# A nanobody interface with a Symbiopectobacterium lysozyme inhibitor domain

The target was the C-type lysozyme inhibitor domain-containing protein from Symbiopectobacterium.

Target sequence: MNYRAVIPLALLLLLTAGCSAPQGMNCQGEVKTLPGHPIGMTSAIIIDNTVAFSVLMPKQRIESGLLHSVDSSRYVPWAVTKEGYLAQRLSGNRFCIINPEKNEYTIYQCQ

Starting nanobody, numbered sequentially along the chain: QVQLVESGGGSVQAGGSLRLSCAASGNTSSINSMGWFRQAPGKEREGVAALGTRDLTTYYADSVKGRFTVSLDNAKNTVYLQMNSLKPEDTALYYCAAFVFPGDVVILDPELYNYWGQGTQVTVSA

Folding the sequences together gives this model.
Amino acid sequence: MNYRAVIPLALLLLLTAGCSAPQGMNCQGEVKTLPGHPIGMTSAIIIDNTVAFSVLMPKQRIESGLLHSVDSSRYVPWAVTKEGYLAQRLSGNRFCIINPEKNEYTIYQCQ
Amino acid sequence: QVQLVESGGGSVQAGGSLRLSCAASGNTSSINSMGWFRQAPGKEREGVAALGTRDLTTYYADSVKGRFTVSLDNAKNTVYLQMNSLKPEDTALYYCAAFVFPGDVVILDPELYNYWGQGTQVTVSA
Repeated sequence: MNYRAVIPLALLLLLTAGCSAPQGMNCQGEVKTLPGHPIGMTSAIIIDNTVAFSVLMPKQRIESGLLHSVDSSRYVPWAVTKEGYLAQRLSGNRFCIINPEKNEYTIYQCQ
Repeated sequence: QVQLVESGGGSVQAGGSLRLSCAASGNTSSINSMGWFRQAPGKEREGVAALGTRDLTTYYADSVKGRFTVSLDNAKNTVYLQMNSLKPEDTALYYCAAFVFPGDVVILDPELYNYWGQGTQVTVSA
């Protein structure tokens, strides 16, 4: 009478440890006034899955939500965040957050 | 859902004038800003002039201030660019663009505009 061999706990841990979420990109942001005058630099981690993105900062997380117009040959995919920001996916490594209350925008370059 | 059609491009001698038109159609009530952008051969696209459609705030690139004027005809959903005292350096493909956002935002950065026309050529000979 042979019992089914129990899968070792170490093998189960290896299987669960092999699943990972997509890693964020390290990004530098140039902050500008709406007319385009530079104010300063900032940084963030951006997680991008093409149809939405997240901007991660030490004290704030911005979620784009579902971007309008995933076929962007003529125009930029965009969404309005819960905070009232305009989020734009410029490319796979460039992203914009516009804060209309502060009259500022930030373009993030990622690599 | 927004279509932009430019017209009025052409060739002119230095010191001359041209007037560009951009007619917007489709869902135009959502447009917050319209602007003119240009691209010379071998150069990046740059902002020329932009206008807010509600408050009529205008921004101009330093290179065109005092020579170019942007204006809006709300009844026709048409933005104009009056270009005076044209220089050979103004030779470029000129694009109309529209920015859609539920708020009053006027931006002179081409990377942020949602909708684009096909462009109209302006050539200024010495």

All structures and effects on binding reported here were computed, not measured.

## CDR3 against the target's strands

The first candidate carried F99L/V106L in the binder's CDR3 loop. Phe99 had packed against target Leu86 and Ile98, while Val106 only grazed target Leu34. Predicted binding was weaker, and the starting design remained the running best. The variant could not be placed reliably on the target. Leucine may have covered the hydrophobic patch less well than the ring, but neither mutation was tested alone.

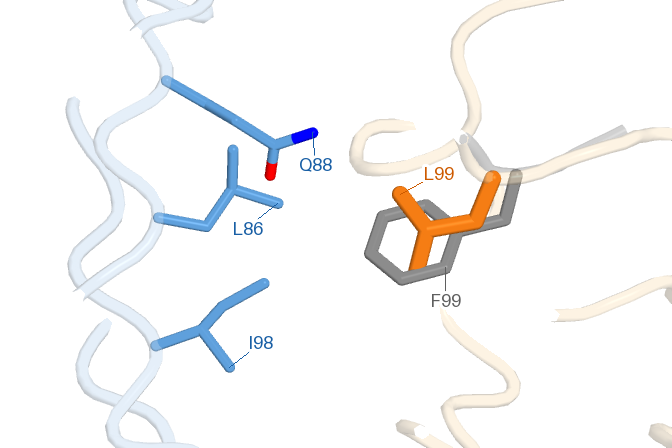
F99L near target Leu86, Gln88 and Ile98, with the old side chain in gray, the new one in orange and target residues in blue. In every panel, a dashed line is a polar contact in that particular model; the text counts only contacts that most of the models share.

F101S/L112A/Y115F altered three contact residues. Phe101 had rested on target Val80, Tyr85, Leu86 and Pro100, and Tyr115 on target Tyr75. Leu112 had packed against target Cys96 and Tyr105, with a backbone hydrogen bond to Gln88. The modelled interface was plausibly less stable, and no dependable pose emerged. Shortening two hydrophobic side chains together probably removed useful packing.

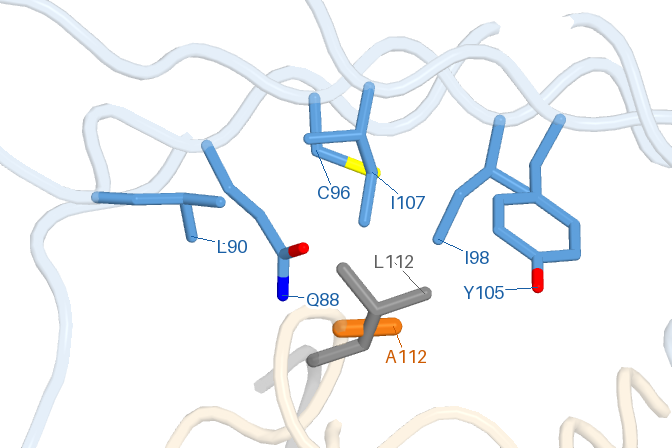
L112A beside target Gln88, Cys96, Ile98 and Tyr105.

E111S/N114D replaced Glu111, which lay against target Leu90 and formed a salt bridge with Arg94, and Asn114, which touched target Trp78. The prediction was a worse binder. Its contacts were unresolved, but serine cannot form the salt bridge, a possible cost that could not be separated from the effect of N114D.

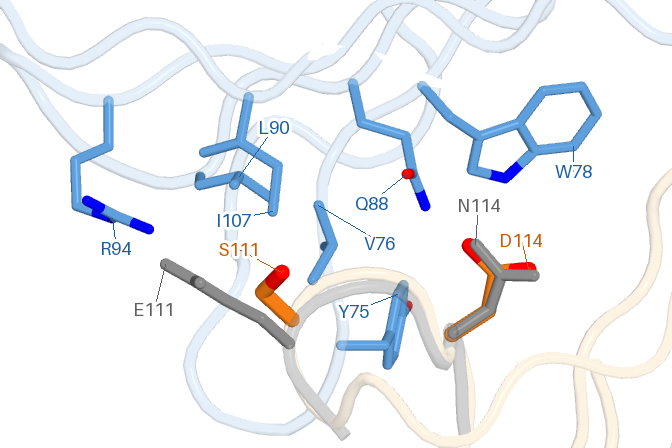
E111S/N114D laid onto the earlier pose, near target Trp78, Leu90 and Arg94.

F99S/V106I changed the ring lying on target Leu86 and Ile98, along with the valine at the edge of target Leu34. Binding was expected to be weaker, and the binder's placement was uncertain. Serine would replace little of the ring's nonpolar surface, although V106I may also have contributed.

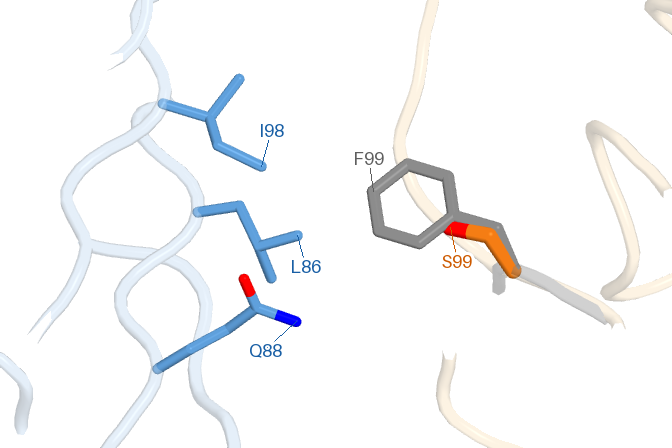
F99S superimposed on the earlier pose, with target Leu86, Gln88 and Ile98.

## Target Cys96, Tyr105 and the flanking contacts

L112R changed only the leucine seated on target Cys96 and Tyr105. The computed interface was plausibly much less stable than that of the running best. No reliable pose was found, but a long, charged side chain probably suited this largely nonpolar site poorly.

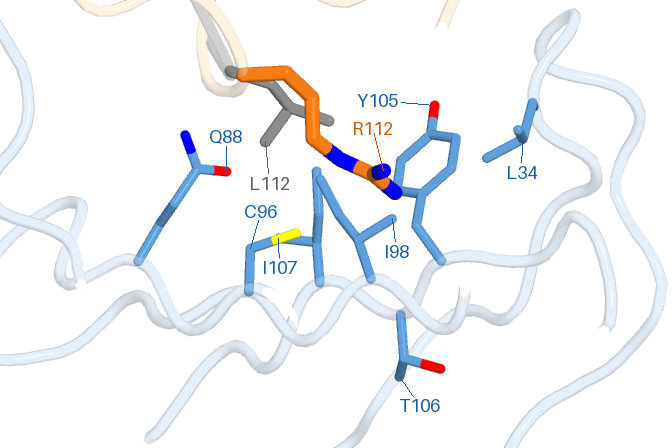
L112R laid onto the earlier pose, among target Cys96, Ile98 and Tyr105.

D109L removed the aspartate that hydrogen-bonded to target Tyr105. The result was a worse predicted binder with no well-defined pose. Because leucine's side chain cannot accept a hydrogen bond, this single mutation suggested that the polar contact mattered.

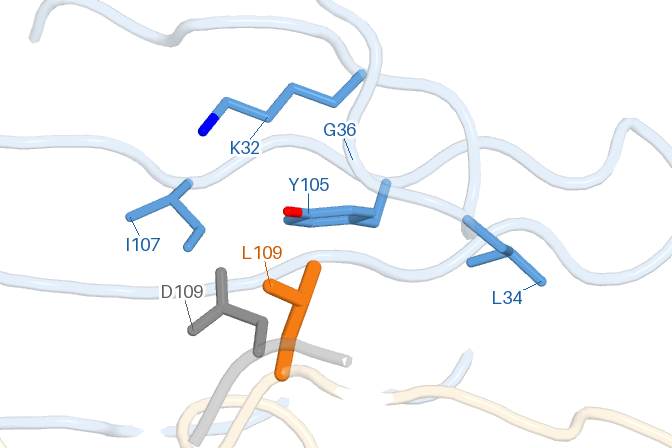
D109L near target Lys32, Leu34 and Tyr105.

V105A/Y115F trimmed Val105, which touched target Leu34, and removed the hydroxyl of Tyr115, which lay on target Tyr75. Computed binding was weaker. Without a trustworthy structure, the contacts did not show which mutation was responsible.

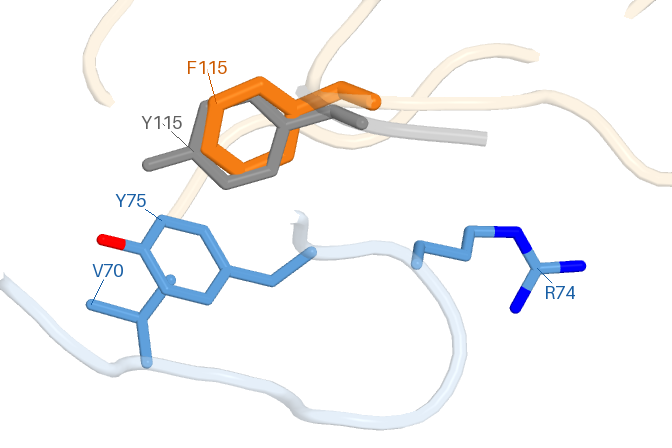
Y115F beside target Val70, Arg74 and Tyr75.

E111Y/N114D put an aromatic ring in place of the salt-bridge partner of target Arg94 and changed the asparagine on target Trp78. The predicted interface was plausibly less stable, and its geometry was unclear. Tyrosine, like serine, lacks the charge to pair with arginine, but both of these Glu111 variants also carried N114D.

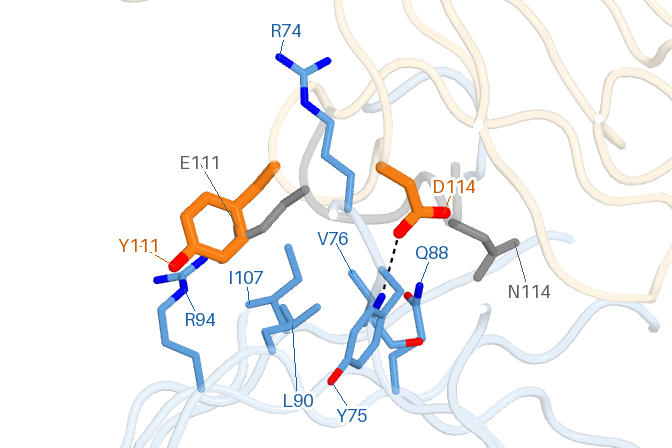
E111Y/N114D with target Tyr75, Val76, Leu90 and Arg94.

L112Y introduced a larger, uncharged residue where leucine met target Cys96 and Tyr105. It gave a far worse binder in the prediction, with no settled placement. Taken with L112R, this suggested that the site was selective for shape, accommodating a branched aliphatic group more readily than a bulky one with a polar tip.

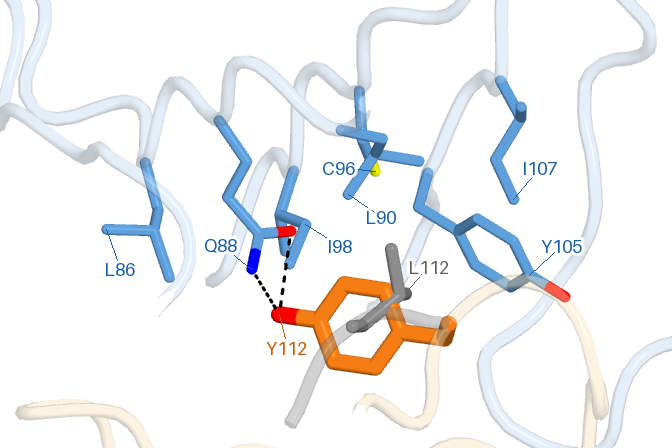
L112Y among target Gln88, Cys96, Ile98 and Tyr105.

T28I/E111S/L112M combined a change at CDR1 Thr28, which had no persistent target contact, with changes to the glutamate at target Arg94 and the leucine at target Cys96 and Tyr105. Modelled binding was weaker, and new contacts could not be assigned. Methionine preserves hydrophobic character, so the missing carboxylate was a plausible cause, though the altered shape at position 112 could also have mattered.

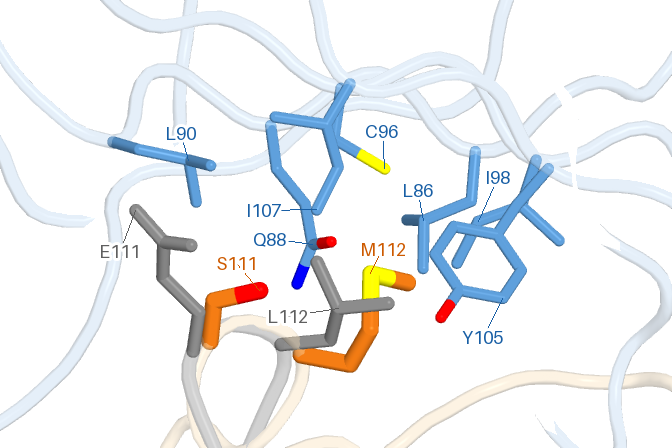
E111S/L112M overlaid on the earlier pose, near target Leu90, Cys96 and Tyr105.

L112P/Y113R replaced the same leucine, whose backbone bonded to target Gln88, and Tyr113, which only brushed target Val76. The interface was plausibly less stable in the model, which gave no firm pose. Proline may have distorted the backbone or filled the leucine's site poorly, and the arginine's role was unknown.

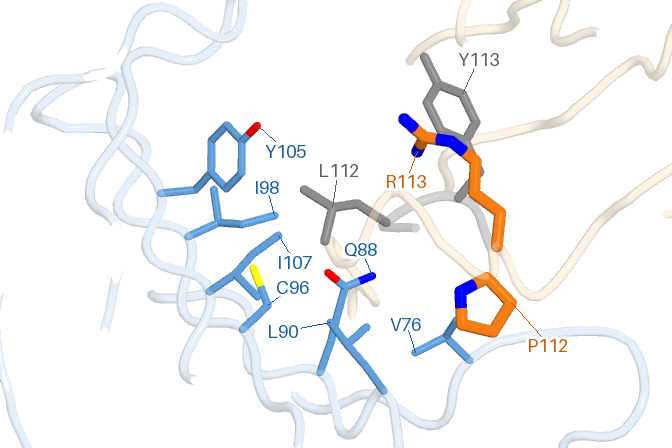
L112P/Y113R laid onto the earlier pose, with target Val76, Gln88 and Cys96.

## Target Leu34, Trp78 and the surface between them

I107W/E111F enlarged binder Ile107, which lightly touched target Leu34 and Ile98, and replaced the glutamate at target Leu90 and Arg94. A worse binder was predicted, and its orientation was undetermined. The added aromatic surface apparently did not compensate for the salt bridge, or the tryptophan itself caused crowding.

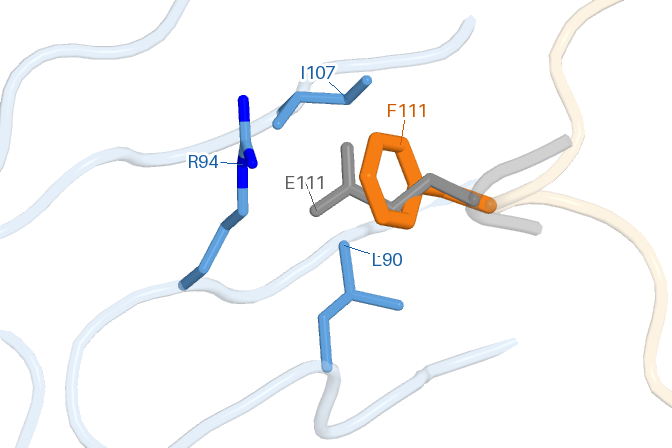
E111F beside target Leu90, Arg94 and Ile107.

F101Y/V105Y/E111F added a hydroxyl to the ring on target Val80, Tyr85, Leu86 and Pro100, enlarged the valine on target Leu34, and removed the charge facing target Arg94. Predicted binding was probably weaker, so the starting design stayed the running best. No clear pose was available to explain this, although the result was consistent with the other Glu111 replacements.

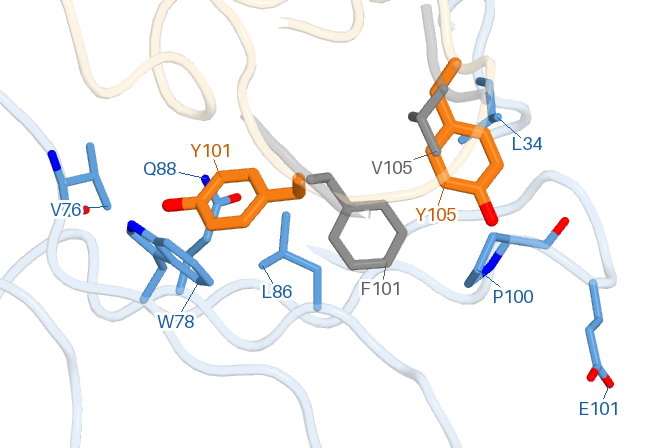
F101Y/V105Y superimposed on the earlier pose, near target Leu34, Trp78, Leu86 and Pro100.

F101P/N114D exchanged that same phenylalanine for proline, and the asparagine on target Trp78 for aspartate. The modelled interface was plausibly far more stable, and this candidate became the running best.

The binder shifted on the target. Pro101 packed against target Trp78 and Leu86, while Asp114 lay on target Tyr75 and hydrogen-bonded to the backbone of Val76. Binder Pro102 moved from target Val80 to Trp78, and Phe99 lost contact with target Ile98. Outside CDR3, Tyr59 reached target Leu34 and Asp62 formed a hydrogen bond with target His37. Consecutive prolines stiffen a loop and pack well on aromatic faces, which may explain the gain. However, F101P was never tested alone, and N114D may have contributed a benefit previously masked by the loss of Glu111.

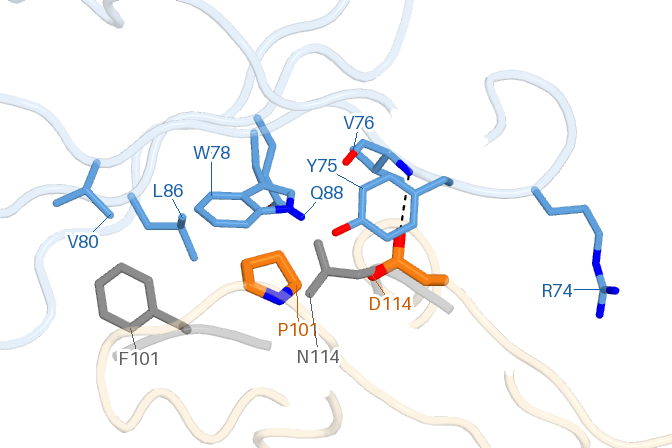
F101P/N114D with target Tyr75, Val76, Trp78 and Leu86.

On this new background, P101L/V105I/L112N changed the proline on target Trp78 and Leu86, the valine now touching target Pro100, and the leucine against target Gln88, Leu90, Cys96 and Tyr105. The computed outcome was a far worse binder that could not be positioned with confidence. A polar amide in the leucine's site and a more flexible loop at position 101 were both plausible causes.

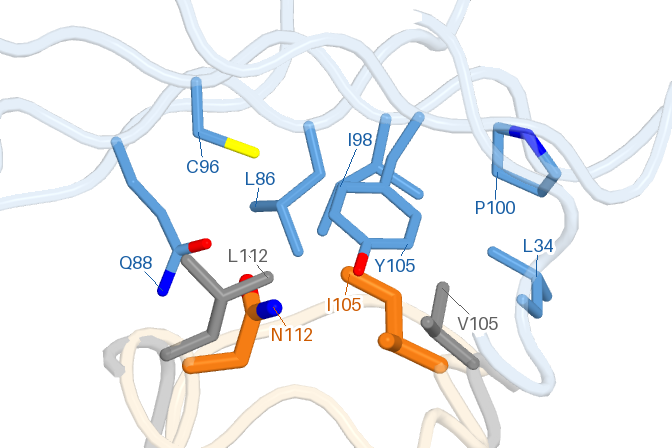
V105I/L112N laid onto the earlier pose, near target Cys96, Pro100 and Tyr105.

D109E added one methylene to the aspartate that packed against and hydrogen-bonded to target Tyr105. Predicted binding was stronger, and the mutation joined the running best. Glu109 kept both interactions and also reached target Ile107, although binder Val105 lost its contact with target Pro100 and Leu112 its contact with target Tyr105. Together with D109L, this suggested that the position needed a hydrogen-bond acceptor and benefited from extra reach.

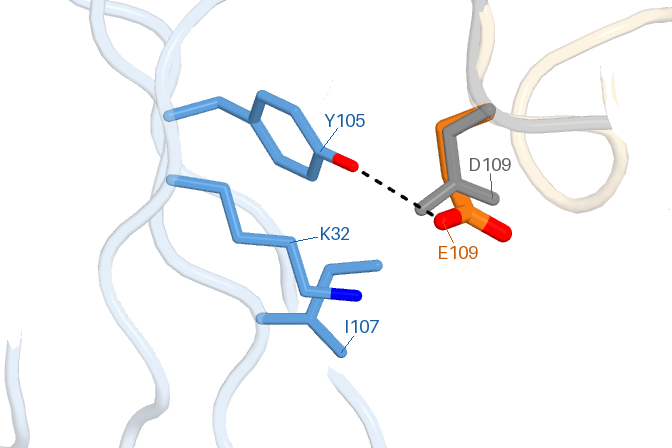
D109E beside target Lys32, Tyr105 and Ile107.

## Around target Gln88 and the Leu34 loop

P102I/V106Y/L112W altered the proline on target Trp78, the valine skimming target Leu34, and the leucine on target Gln88, Leu90 and Cys96. The computed interface was plausibly far less stable, with no dependable geometry. Tryptophan was probably too large for the site, in keeping with L112Y, though the other two mutations may have added to the loss.

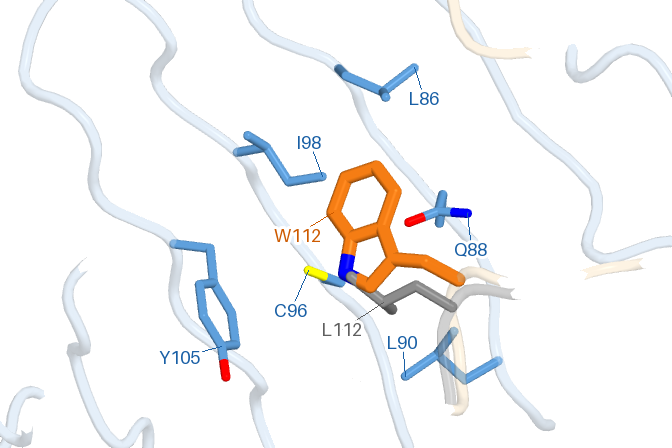
L112W overlaid on the earlier pose, among target Gln88, Leu90, Cys96 and Ile98.

L56G/F99R/I107T replaced three hydrophobic binder residues. Leu56 in CDR2 had no lasting target contact, Phe99 rested on target Leu86, and Ile107 by now packed against target Leu34, Ile98 and Tyr105. The prediction was a better binder, and all three mutations were carried forward.

Arg99 hydrogen-bonded to target Gln88, and Thr107 bonded to the backbone of target Leu34 while still packing against that residue. Gly56 made no consistent contact. Binder Glu111 gained packing on target Ile107, Leu112 regained target Tyr105 but lost its contacts with Gln88, and Asp114 left target Tyr75. The new hydrogen bonds may have outweighed the lost interactions, with arginine supplying a long polar reach that leucine and serine had lacked. The individual contributions were not separated.

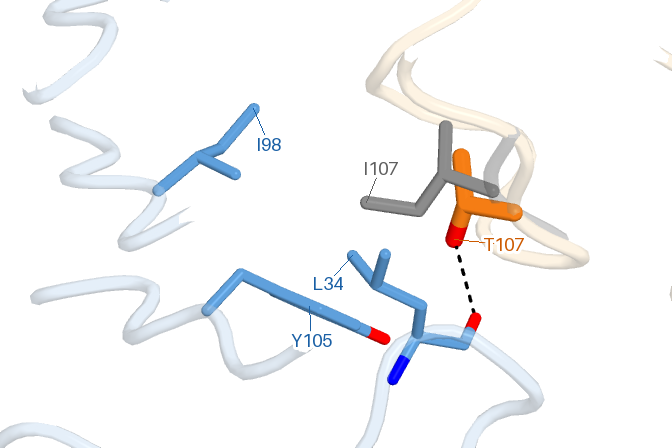
I107T near target Leu34, Ile98 and Tyr105.

R99K/T107Y changed the residues that hydrogen-bonded to target Gln88 and the target's Leu34 backbone. Binding was predicted to be far weaker, leaving the running best unchanged. The binder adopted a different pose, in which Lys99 had no stable partner and Tyr107 lay on target Ile39. Loss of both hydrogen bonds was a likely reason: lysine keeps the charge but not arginine's bonding geometry, and tyrosine holds its hydroxyl much farther out than threonine. Either mutation could have driven the rearrangement.

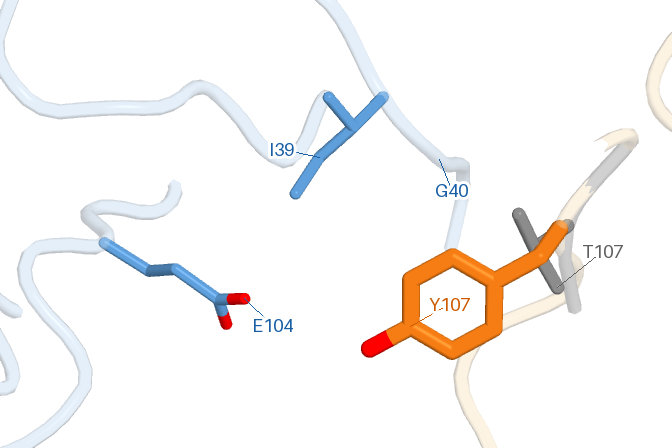
T107Y with the old binder laid onto the new pose, near target Ile39, Gly40 and Glu104.

## The interface as a whole

The best design overall carried L56G/F99R/F101P/I107T/D109E/N114D. Its interface was modelled with confidence, and its predicted binding was far stronger than that of the starting design.

Final sequence: QVQLVESGGGSVQAGGSLRLSCAASGNTSSINSMGWFRQAPGKEREGVAALGTRDGTTYYADSVKGRFTVSLDNAKNTVYLQMNSLKPEDTALYYCAARVPPGDVVTLEPELYDYWGQGTQVTVSA

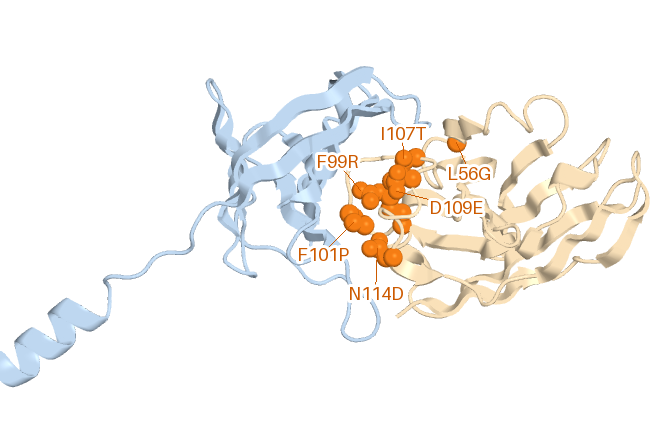
The whole final complex, with the target in pale blue, the binder in pale orange and side chains that differ from the start as orange spheres.

The predictions favored a CDR3 with compact hydrophobic residues surrounded by specific polar contacts. Leucine at binder position 112, against target Cys96, Ile98 and Tyr105, was the clearest preference. Glutamate was favored at 109 to bond with target Tyr105 and, on evidence from combined mutations, at 111 to pair with target Arg94.

Other features were supported only in combination: Pro101 and Pro102 on target Trp78, Arg99 reaching target Gln88, a small hydroxyl-bearing residue at 107 for the backbone of target Leu34, and Asp114, whose backbone finally bonded to target Arg74. Around these, binder Val105 packed on target Leu34 and Ile98, while Tyr115 and Asp62 hydrogen-bonded to target Asp71 and His37, respectively.

The predictions argued most directly against charged or aromatic residues at 112 and against trading the acid at 109 for a hydrophobic side chain. More tentatively, they disfavored removing the charge at 111 or placing a large aromatic ring at 107.